Biochemist: The target is the bacterial ribonuclease VapC: MKRYVLDSHAMIAFFEDEAGADAVAALLREFLANKAKGYMSVVNWGEICYSTMREQGREEAEKVLLQFAKYPIELVDADQVLTHEAAKLKGAYRIAYADCFAAALSLKLKAILVTGDPEFRQLEEKVSIQWIHPNG

The starting binder is a nanobody: EVQLVESGGGLVQPGGSLRLSCAASGFDIMLYGMSWVRQAPGKGLEWIGRIARSGRTSYNPSLQSLVTISRDNSKNTLYLQMNSLRAEDTATYYCARVKSRDLWGMDYWGQGTTVTVSS

Predicted complex (target, then binder):
């Protein structure tokens, strides 16, 4: 059974009907059918929260998080072991720290990272990536 | 195959309320945005509002105080609640699946249900 890690970029694209939203919808359908397993780091979950708060306010962020909880995506806590792996990626690459948690989780789970954030091109040799759209 | 079937239309008196339903099949309604549109006799299409994948709703400003869009994911059904109905609300009401962020970016439409507001 394939394992996927979604970052905040992918989920926001889905929620906001941005480019790649239909690719994310197709994966969510596979998760609902138990044909694949979806994961997200709690750090990236936090990015969905603060990004929505900033753009649409606190009340709308709560609604988005409640809707997110209805999808069969397993949230993974950022323990010291995962944080150490994320920190090693942050030290080796010029990538935002939260993105390093998505990558570290993908490596830990031997999962495919699902994103549209071109920053992750720096990790293509190390992390299996499924892009939600051809060019970001 | 994707299908959308509206129901709940009919004759209603001025000042009344009505809830329309849109039953979806062939896809999970919680994975897509959904929209309501209406067409009064002899008029063009008028966008009513949409519910995004996140559950966030947005409405035509001229109708905002009169309508509420909701969904029930367990029944795969979209709803339109209309209050304080007037003769000018007489129309055929359609639900549609959102394809893009464009106001009229919809790929599948129902056949519609007719609401008549009359004494």
């Amino acid at each position: 059974m394939k394992r996927y890690v979604l970052d905040s970029h992918a989920m926001i694209a889905f929620f906001e009907d941005e480019a790649g939203a239909d690719a994310v919808a197709a994966l969510l359908r596979e998760f609902l059918a138990n044909k694949a397993k979806g994961y997200m780091s709690v750090v990236n979950w936090g990015e969905i929260c603060y990004s929505t708060m900033r753009e649409q306010g606190r009340e709308e962020a709560e609604k988005v998080l409640l809707q997110f909880a209805k999808y069969p995506i397993e949230l993974v806590d950022a323990d010291q072991v995962l944080t150490h792996e994320a920190a090693k990626l942050k030290g080796a690459y010029r990538i935002a720290y939260a993105d390093c948690f998505a990558a570290a989780l993908s490596l830990k789970l031997k999962a495919i990272l699902v994103t549209g954030d071109p920053e992750f091109r720096q990790l293509e040799e190390k992390v299996s990536i499924q892009w939600i759209h051809p060019n970001g | 195959e994707v299908q959308l079937v509206e129901s709940g239309g009919g004759l209603v008196q001025p000042g009344g309320s009505l809830r329309l339903s849109c039953a979806a099949s062939g896809f999970d309604i919680m994975l897509y945005g959904m929209s309501w549109v209406r067409q009064a006799p002899g008029k063009g299409l008028e966008w009513i509002g949409r519910i995004a994948r996140s559950g966030r709703t947005s409405y035509n400003p001229s109708l905002q105080s009169l309508v509420t869009i909701s969904r029930d994911n367990s029944k795969n059904t979209l709803y339109l609640q209309m209050n304080s109905l007037r003769a000018e609300d007489t129309a055929t009401y359609y639900c549609a699946r959102v394809k893009s962020r464009d106001l009229w970016g919809m790929d599948y439409w129902g056949q519609g249900t007719t609401v008549t507001v009359s004494s």

Where do they meet?

Structural biologist: Mostly on the target's helices. Nothing here is measured in a lab: the structures and the effect of every edit are computed. Numbering runs sequentially along each chain, without an antibody scheme.

In the binder's CDR1, Met30 and Leu31 cover a largely hydrophobic patch of target Leu28, Arg29, Leu32 and Tyr71. In CDR2, Arg53 forms salt bridges with target Asp17 and Asp22, Ser54 rests on target Phe15, and Arg56 reaches target Glu16, Gln56 and Glu60. Framework Arg71 hydrogen-bonds to target Gln67, and Arg101 in CDR3 lies against target Asp17.

Biochemist: Is predicted binding preserved, improved or reduced following M30I?

Structural biologist: Preserved, so the starting design remains the current lead. Isoleucine trades methionine's contact with target Leu32 for one with Lys70, keeping the packing and backbone hydrogen bond to Tyr71. Elsewhere, binder Leu31 gains target Phe14 and binder Arg101 bonds to the target's Glu16 backbone, while binder Arg53 loses target Phe15. The exchanges seem to balance.

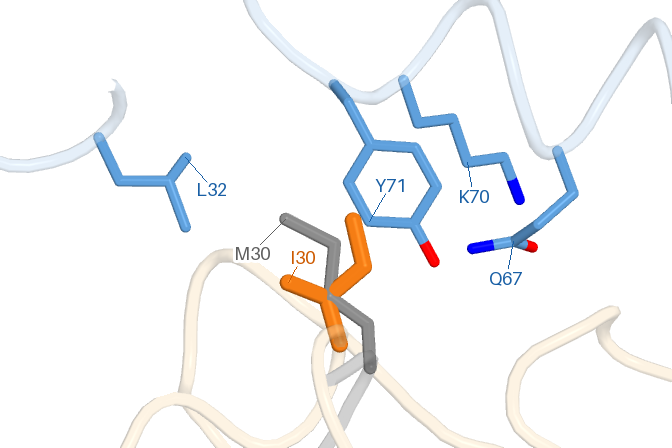
M30I, with the old side chain gray, the new one orange, and target Leu32, Gln67, Lys70 and Tyr71 blue. Only one of the repeated predictions is pictured each time, with dashes for its possible hydrogen bonds; the discussion ignores those that don't recur across predictions.

Biochemist: Does S54N with R101Y leave binding unchanged?

Structural biologist: No, predicted binding goes down sharply. In the current lead, these positions touch target Phe15 and Asp17, but the variant cannot be placed reliably. Crowding Phe15 or removing a positive charge near Asp17 could each be responsible.

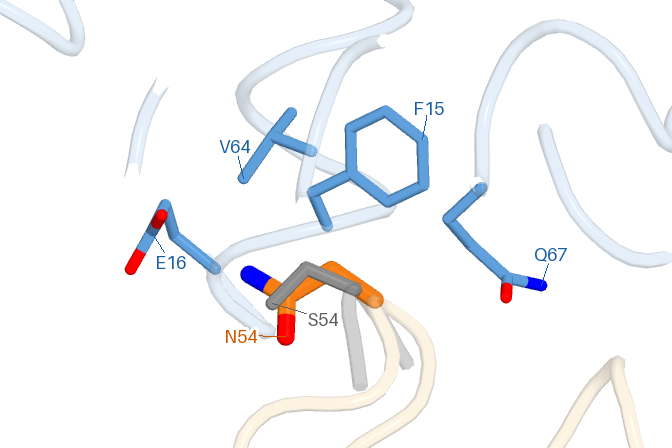
S54N beside target Phe15, Glu16, Val64 and Gln67.

Biochemist: What does L31M with R101T do to affinity?

Structural biologist: It greatly reduces predicted affinity, and no dependable pose emerges. Flexible methionine may fill the patch around target Leu28 and Leu32 less well than branched leucine, while threonine lacks arginine's reach and charge beside target Asp17. Their effects cannot be separated.

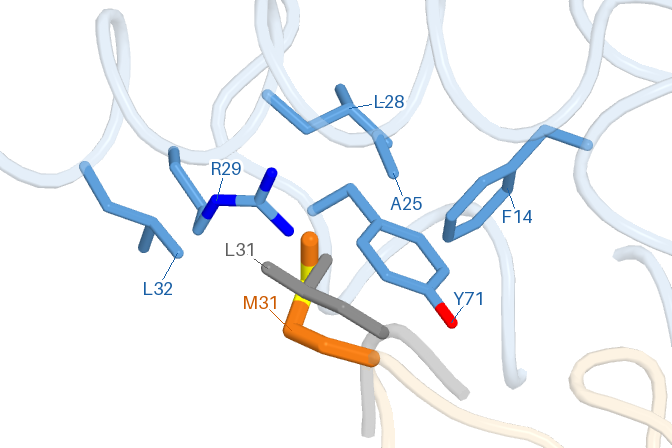
L31M among target Phe14, Leu28, Arg29, Leu32 and Tyr71.

Biochemist: What is the expected effect of S54T with V98R?

Structural biologist: It is expected to diminish binding. Threonine adds a methyl group where serine meets target Phe15, and arginine puts a long, charged chain where valine grazes target Asp17. Opposite charges might attract, but the variant's placement is too uncertain to show any such pairing.

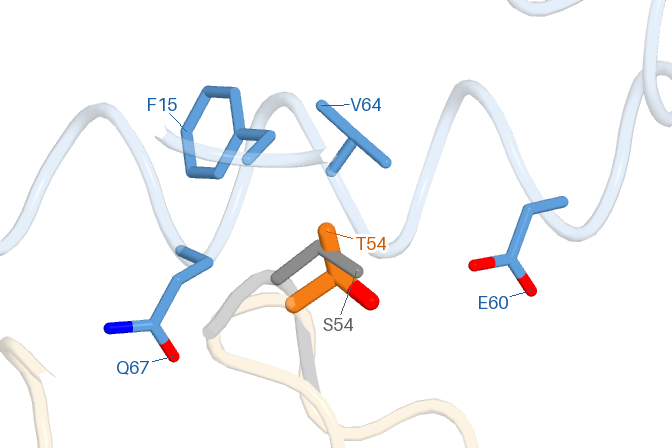
S54T near target Phe15, Glu60, Val64 and Gln67.

Biochemist: Following M30V and L31Y, is binding preserved, improved or reduced?

Structural biologist: Greatly reduced, in the prediction. Both original side chains lie against target Leu32 and Tyr71. Shortening one and giving the other a bulky ring may spoil that fit, though there is no trustworthy pose to inspect.

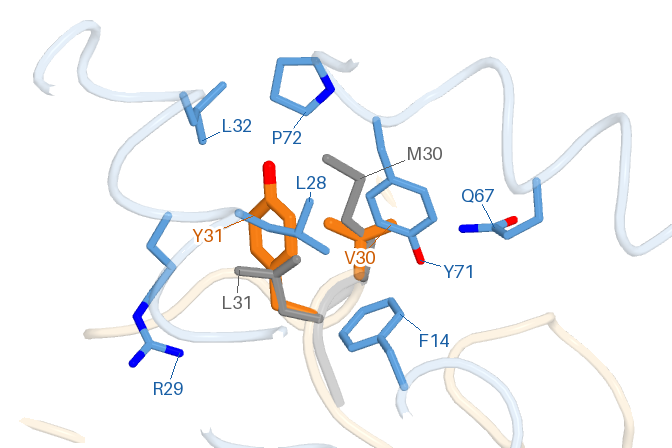
M30V and L31Y with target Phe14, Leu28, Leu32 and Tyr71.

Biochemist: Do D28H and L31P leave binding unchanged?

Structural biologist: No, modelled binding falls steeply, and the new contacts are unresolved. Binder Asp28 only brushes target Leu32, whereas binder Leu31 sits well into the patch. Proline would give up leucine's reach and constrain the backbone, a plausible cost, but histidine may contribute too.

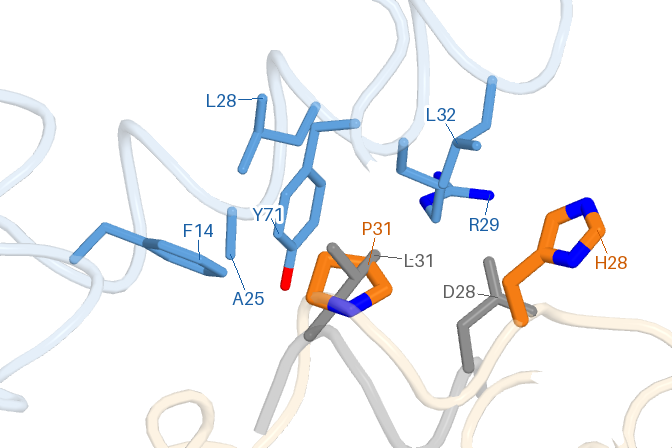
D28H and L31P with target Leu28, Arg29, Leu32 and Tyr71.

Biochemist: What does D28L do to affinity?

Structural biologist: It raises predicted affinity, and this variant becomes the current lead. Where aspartate hardly reaches target Leu32, leucine packs against it, and binder Met30 picks up target Lys70. A nonpolar side chain probably suits this edge of the hydrophobic patch better than a carboxylate, which prefers to stay hydrated.

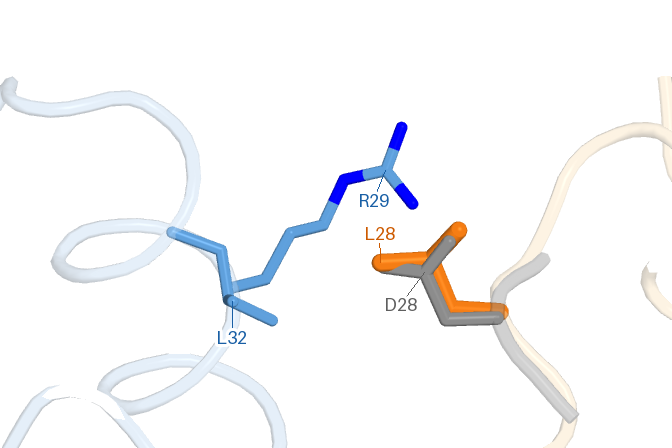
D28L beside target Arg29 and Leu32.

Biochemist: What effect is expected from S54W?

Structural biologist: It is expected to weaken binding. Tryptophan keeps serine's contact with target Phe15 and adds Val64 and Gln67, so the contacts alone don't explain the loss. Fitting a large ring here may cost more than the extra packing returns.

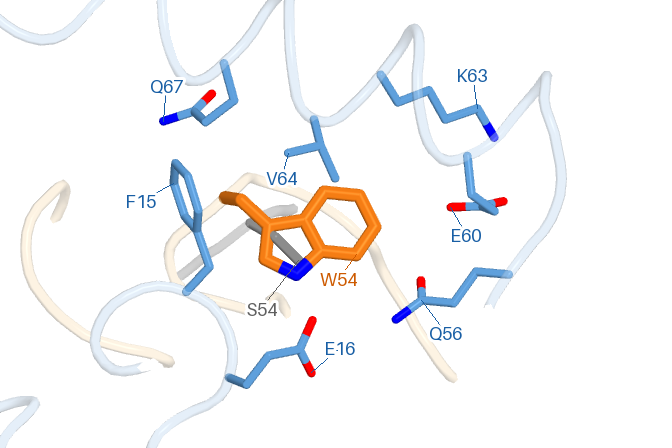
S54W among target Phe15, Glu60, Val64 and Gln67.

Biochemist: Is predicted binding preserved, improved or reduced with V98T?

Structural biologist: Preserved, and the edit is not carried forward. Valine's faint contact with target Asp17 disappears, while binder Arg53 gains a hydrogen bond to the backbone of target Ala21. Threonine has nearly valine's shape, which may be enough at this peripheral position.

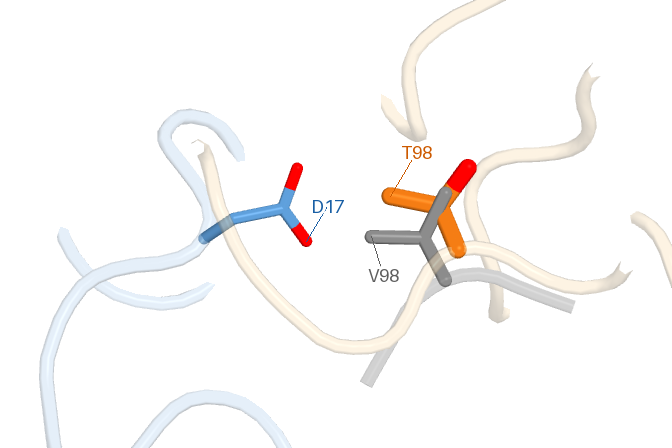
V98T near target Asp17.

Biochemist: Does R56N leave binding unchanged?

Structural biologist: Yes, predicted binding is about the same, so arginine stays. In the current lead, binder Arg56 only skims target Gln56, despite its fuller contacts in the starting model. Asparagine settles against target Glu60 and Lys63, and binder Ser54 gains target Val64. The positive charge appears dispensable here.

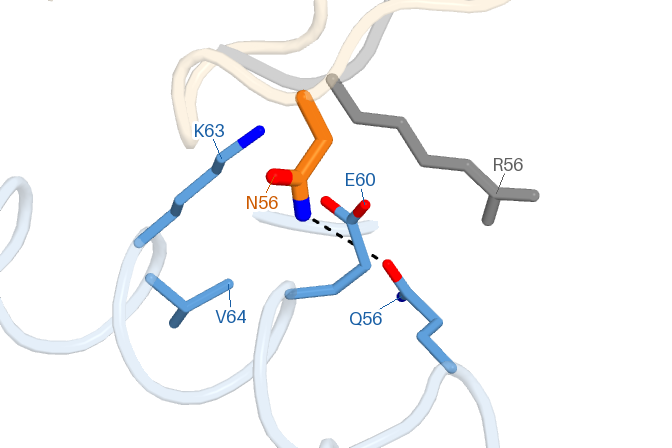
R56N with target Gln56, Glu60, Lys63 and Val64.

Biochemist: What does M30I with S100G do to affinity?

Structural biologist: It raises computed affinity, and both edits enter the current lead. Binder Ile30 keeps the packing and backbone bond to target Tyr71 but loses Lys70. Binder Ser100 has no stable contact, whereas Gly100 makes a backbone hydrogen bond to target Asp17, and neighboring Lys99 gains a salt bridge to target Asp22.

Glycine's flexibility may let CDR3 approach these acids. The earlier neutral result for M30I also points toward glycine, although that comparison lacks D28L and does not settle the credit.

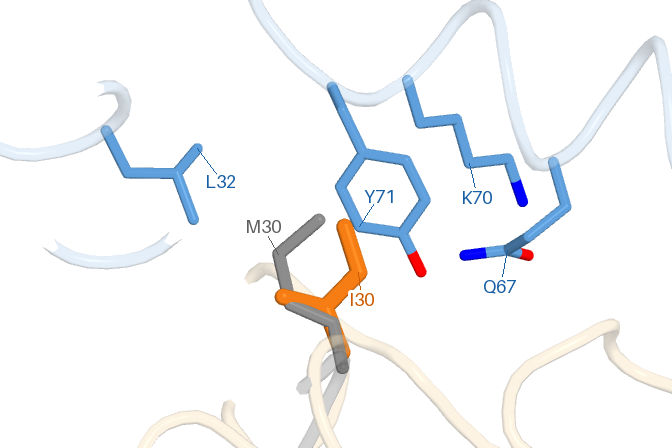
M30I beside target Leu32, Gln67, Lys70 and Tyr71.

Biochemist: What is the expected effect of S54Y with V98H?

Structural biologist: It is expected to diminish binding greatly. Tyrosine retains target Phe15, adds packing with Lys63, Val64 and Gln67, and hydrogen-bonds to Gln56 and Glu60. Histidine loses valine's light touch on target Asp17. Binder Arg101 gains target Glu16, but binder Arg56 loses its bond to target Gln56. These contacts don't account for so large a drop, though tyrosine's bulk may be a burden, as tryptophan's seems to be.

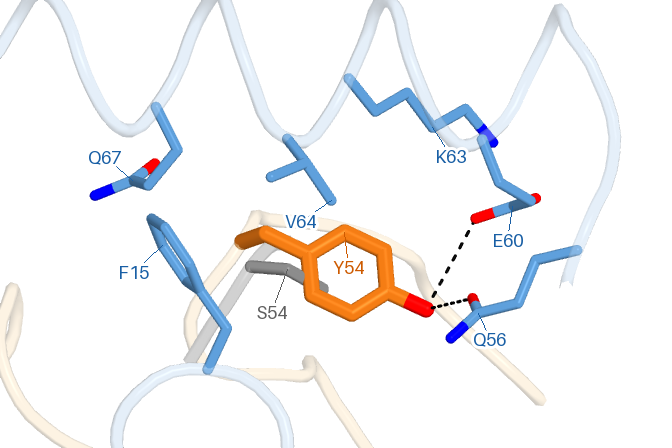
S54Y among target Phe15, Gln56, Glu60, Lys63, Val64 and Gln67.

Biochemist: Is binding preserved, improved or reduced following V98A?

Structural biologist: Reduced, according to the prediction. Alanine loses the marginal contact with target Asp17, although binder Arg50 gains a salt bridge to that residue. The interface offers no clear explanation.

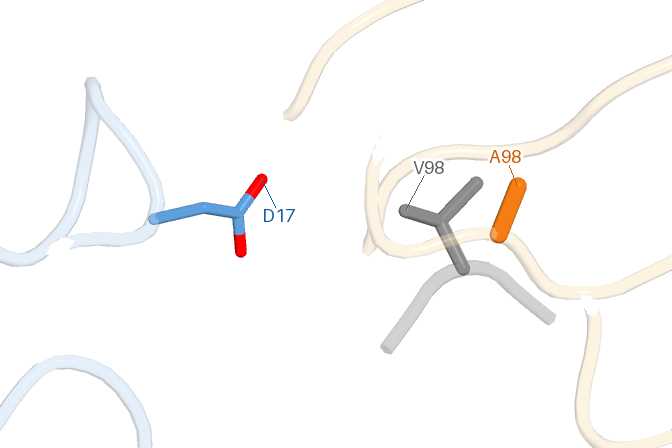
V98A near target Asp17.

Biochemist: Does V98A with L103P leave binding unchanged?

Structural biologist: No, predicted binding goes up, making this the current lead. Binder Ala98 grazes target Asp17 as valine does, and neither leucine nor proline at 103 holds a target contact. The binder even loses Leu28's packing with target Leu32, Arg53's bond to the target's Phe14 backbone, and Arg101's packing with target Asp17.

Since V98A alone is unfavorable, proline makes the difference in this setting. It may restrict CDR3 to a useful shape, but the contacts don't show why the pair helps.

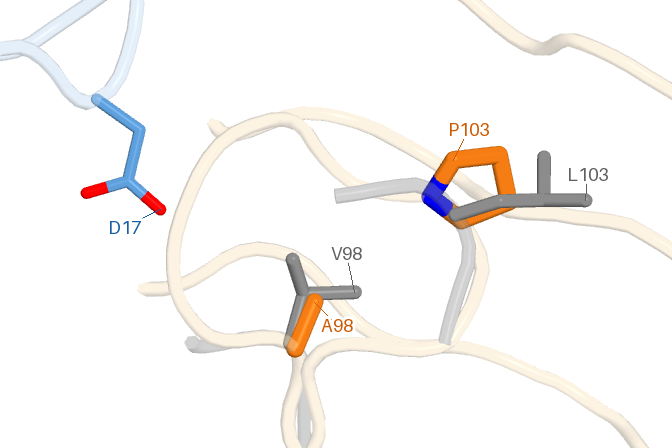
V98A and L103P with target Asp17.

Biochemist: What do L31G and S54M do to affinity?

Structural biologist: They lower predicted affinity substantially, leaving no reliable pose. Binder Leu31 now contacts target Phe14, Leu28, Arg29, Leu32 and Tyr71, and glycine has no side chain to fill that space. Methionine also adds bulk where serine meets target Phe15, so both edits may hurt.

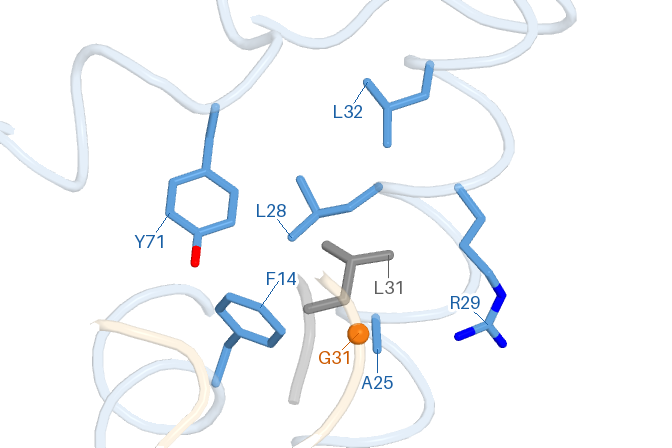
L31G among target Phe14, Leu28, Arg29, Leu32 and Tyr71.

Biochemist: What effect is expected from R53Y with R101G?

Structural biologist: Much weaker binding is expected. In the current lead, Arg53 bridges target Asp17 and Asp22, leans on Phe14 and bonds to the Ala21 backbone. Binder Arg101 hovers by target Glu16, Asp17 and Glu18. The variant's position is uncertain, but removing both positive charges from this acidic surface is a likely cause.

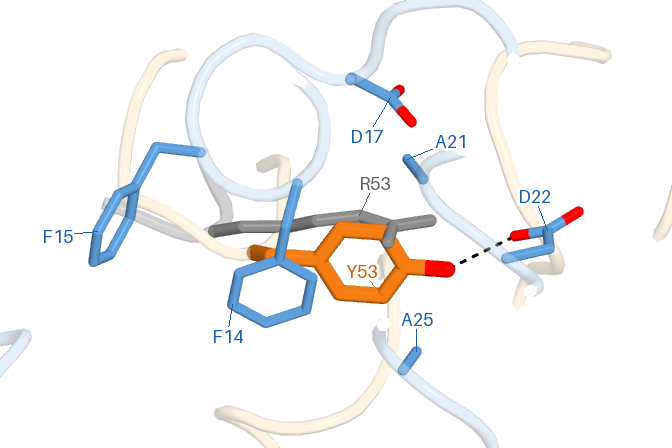
R53Y with target Phe14, Asp17, Ala21 and Asp22.

Biochemist: With Y32R and R101F, is predicted binding preserved, improved or reduced?

Structural biologist: Reduced, by a wide margin. Binder Tyr32 only brushes target Asp22 and Ala25, while its replacement forms a salt bridge with Asp22. Binder Phe101 lies against target Asp17, where arginine makes only glancing contact. These apparent gains don't explain the result. A nonpolar ring may be a poor neighbor for the acidic loop, or the tyrosine may support the binder's own structure.

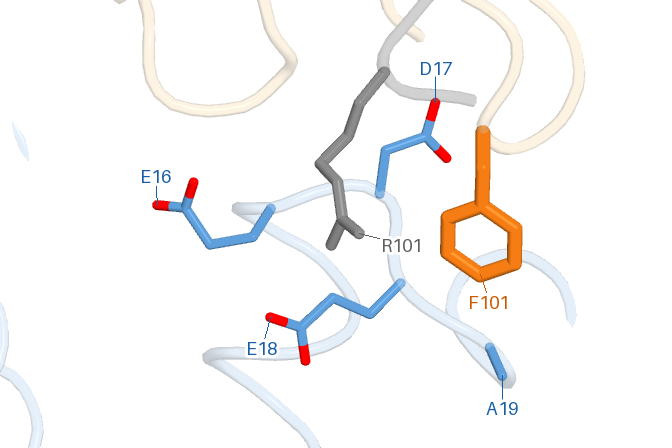
R101F beside target Glu16, Asp17, Glu18 and Ala19.

Biochemist: Do I30M and L31M leave binding unchanged?

Structural biologist: No, computed binding drops sharply. Binder Met30 keeps target Tyr71 and regains Leu32. Binder Met31 holds target Phe14 and Leu28 and adds Ala25, but loses Arg29, Leu32 and Tyr71. Binder Arg53 also gives up its salt bridge to target Asp22 while gaining interactions with Phe14, Phe15 and Gln67. Altered CDR1 packing may therefore disturb the charged contacts nearby.

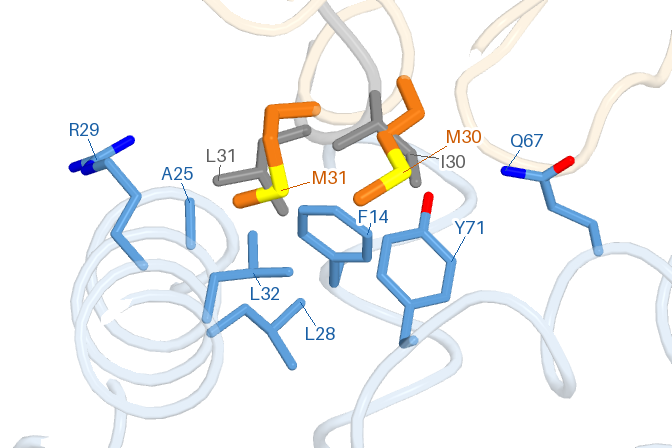
I30M and L31M with target Phe14, Ala25, Leu28, Leu32 and Tyr71.

Biochemist: Which design ranks highest overall?

Structural biologist: The one carrying D28L, M30I, V98A, S100G and L103P. It is predicted to bind far better than the start, with moderate confidence in its modelled interface.

Its sequence is: EVQLVESGGGLVQPGGSLRLSCAASGFLIILYGMSWVRQAPGKGLEWIGRIARSGRTSYNPSLQSLVTISRDNSKNTLYLQMNSLRAEDTATYYCARAKGRDPWGMDYWGQGTTVTVSS

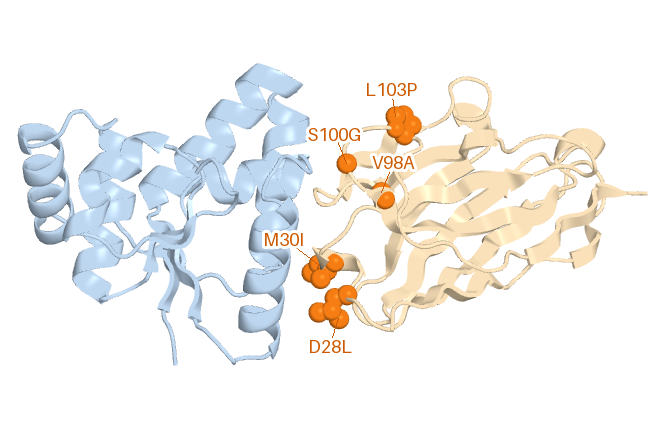
The whole final complex, with the target pale blue, the binder pale orange, and side chains that differ from the start as orange spheres.

Biochemist: What does this target want from a binder?

Structural biologist: The predictions favor hydrophobic packing from CDR1 alongside positive charge facing the target's acids. That means leucine at binder position 31 in the patch around target Leu28 and Leu32, isoleucine or methionine at 30 against target Tyr71, and leucine over aspartate at binder position 28. Binder Arg53 pairs with target Asp17 and Asp22, supported by the binder's Lys99 and Gly100 backbone. A small serine suits binder position 54 against target Phe15, and framework Arg71 keeps its bond to target Gln67. On the binder, position 56 tolerates asparagine, and Ala98 is favored with Pro103 but not alone.

The predictions argue against enlarging binder Ser54 or replacing binder Leu31, Arg53 or Arg101, although the evidence for those last three comes entirely from paired edits. They also warn against adding bulk simply to touch more of the target.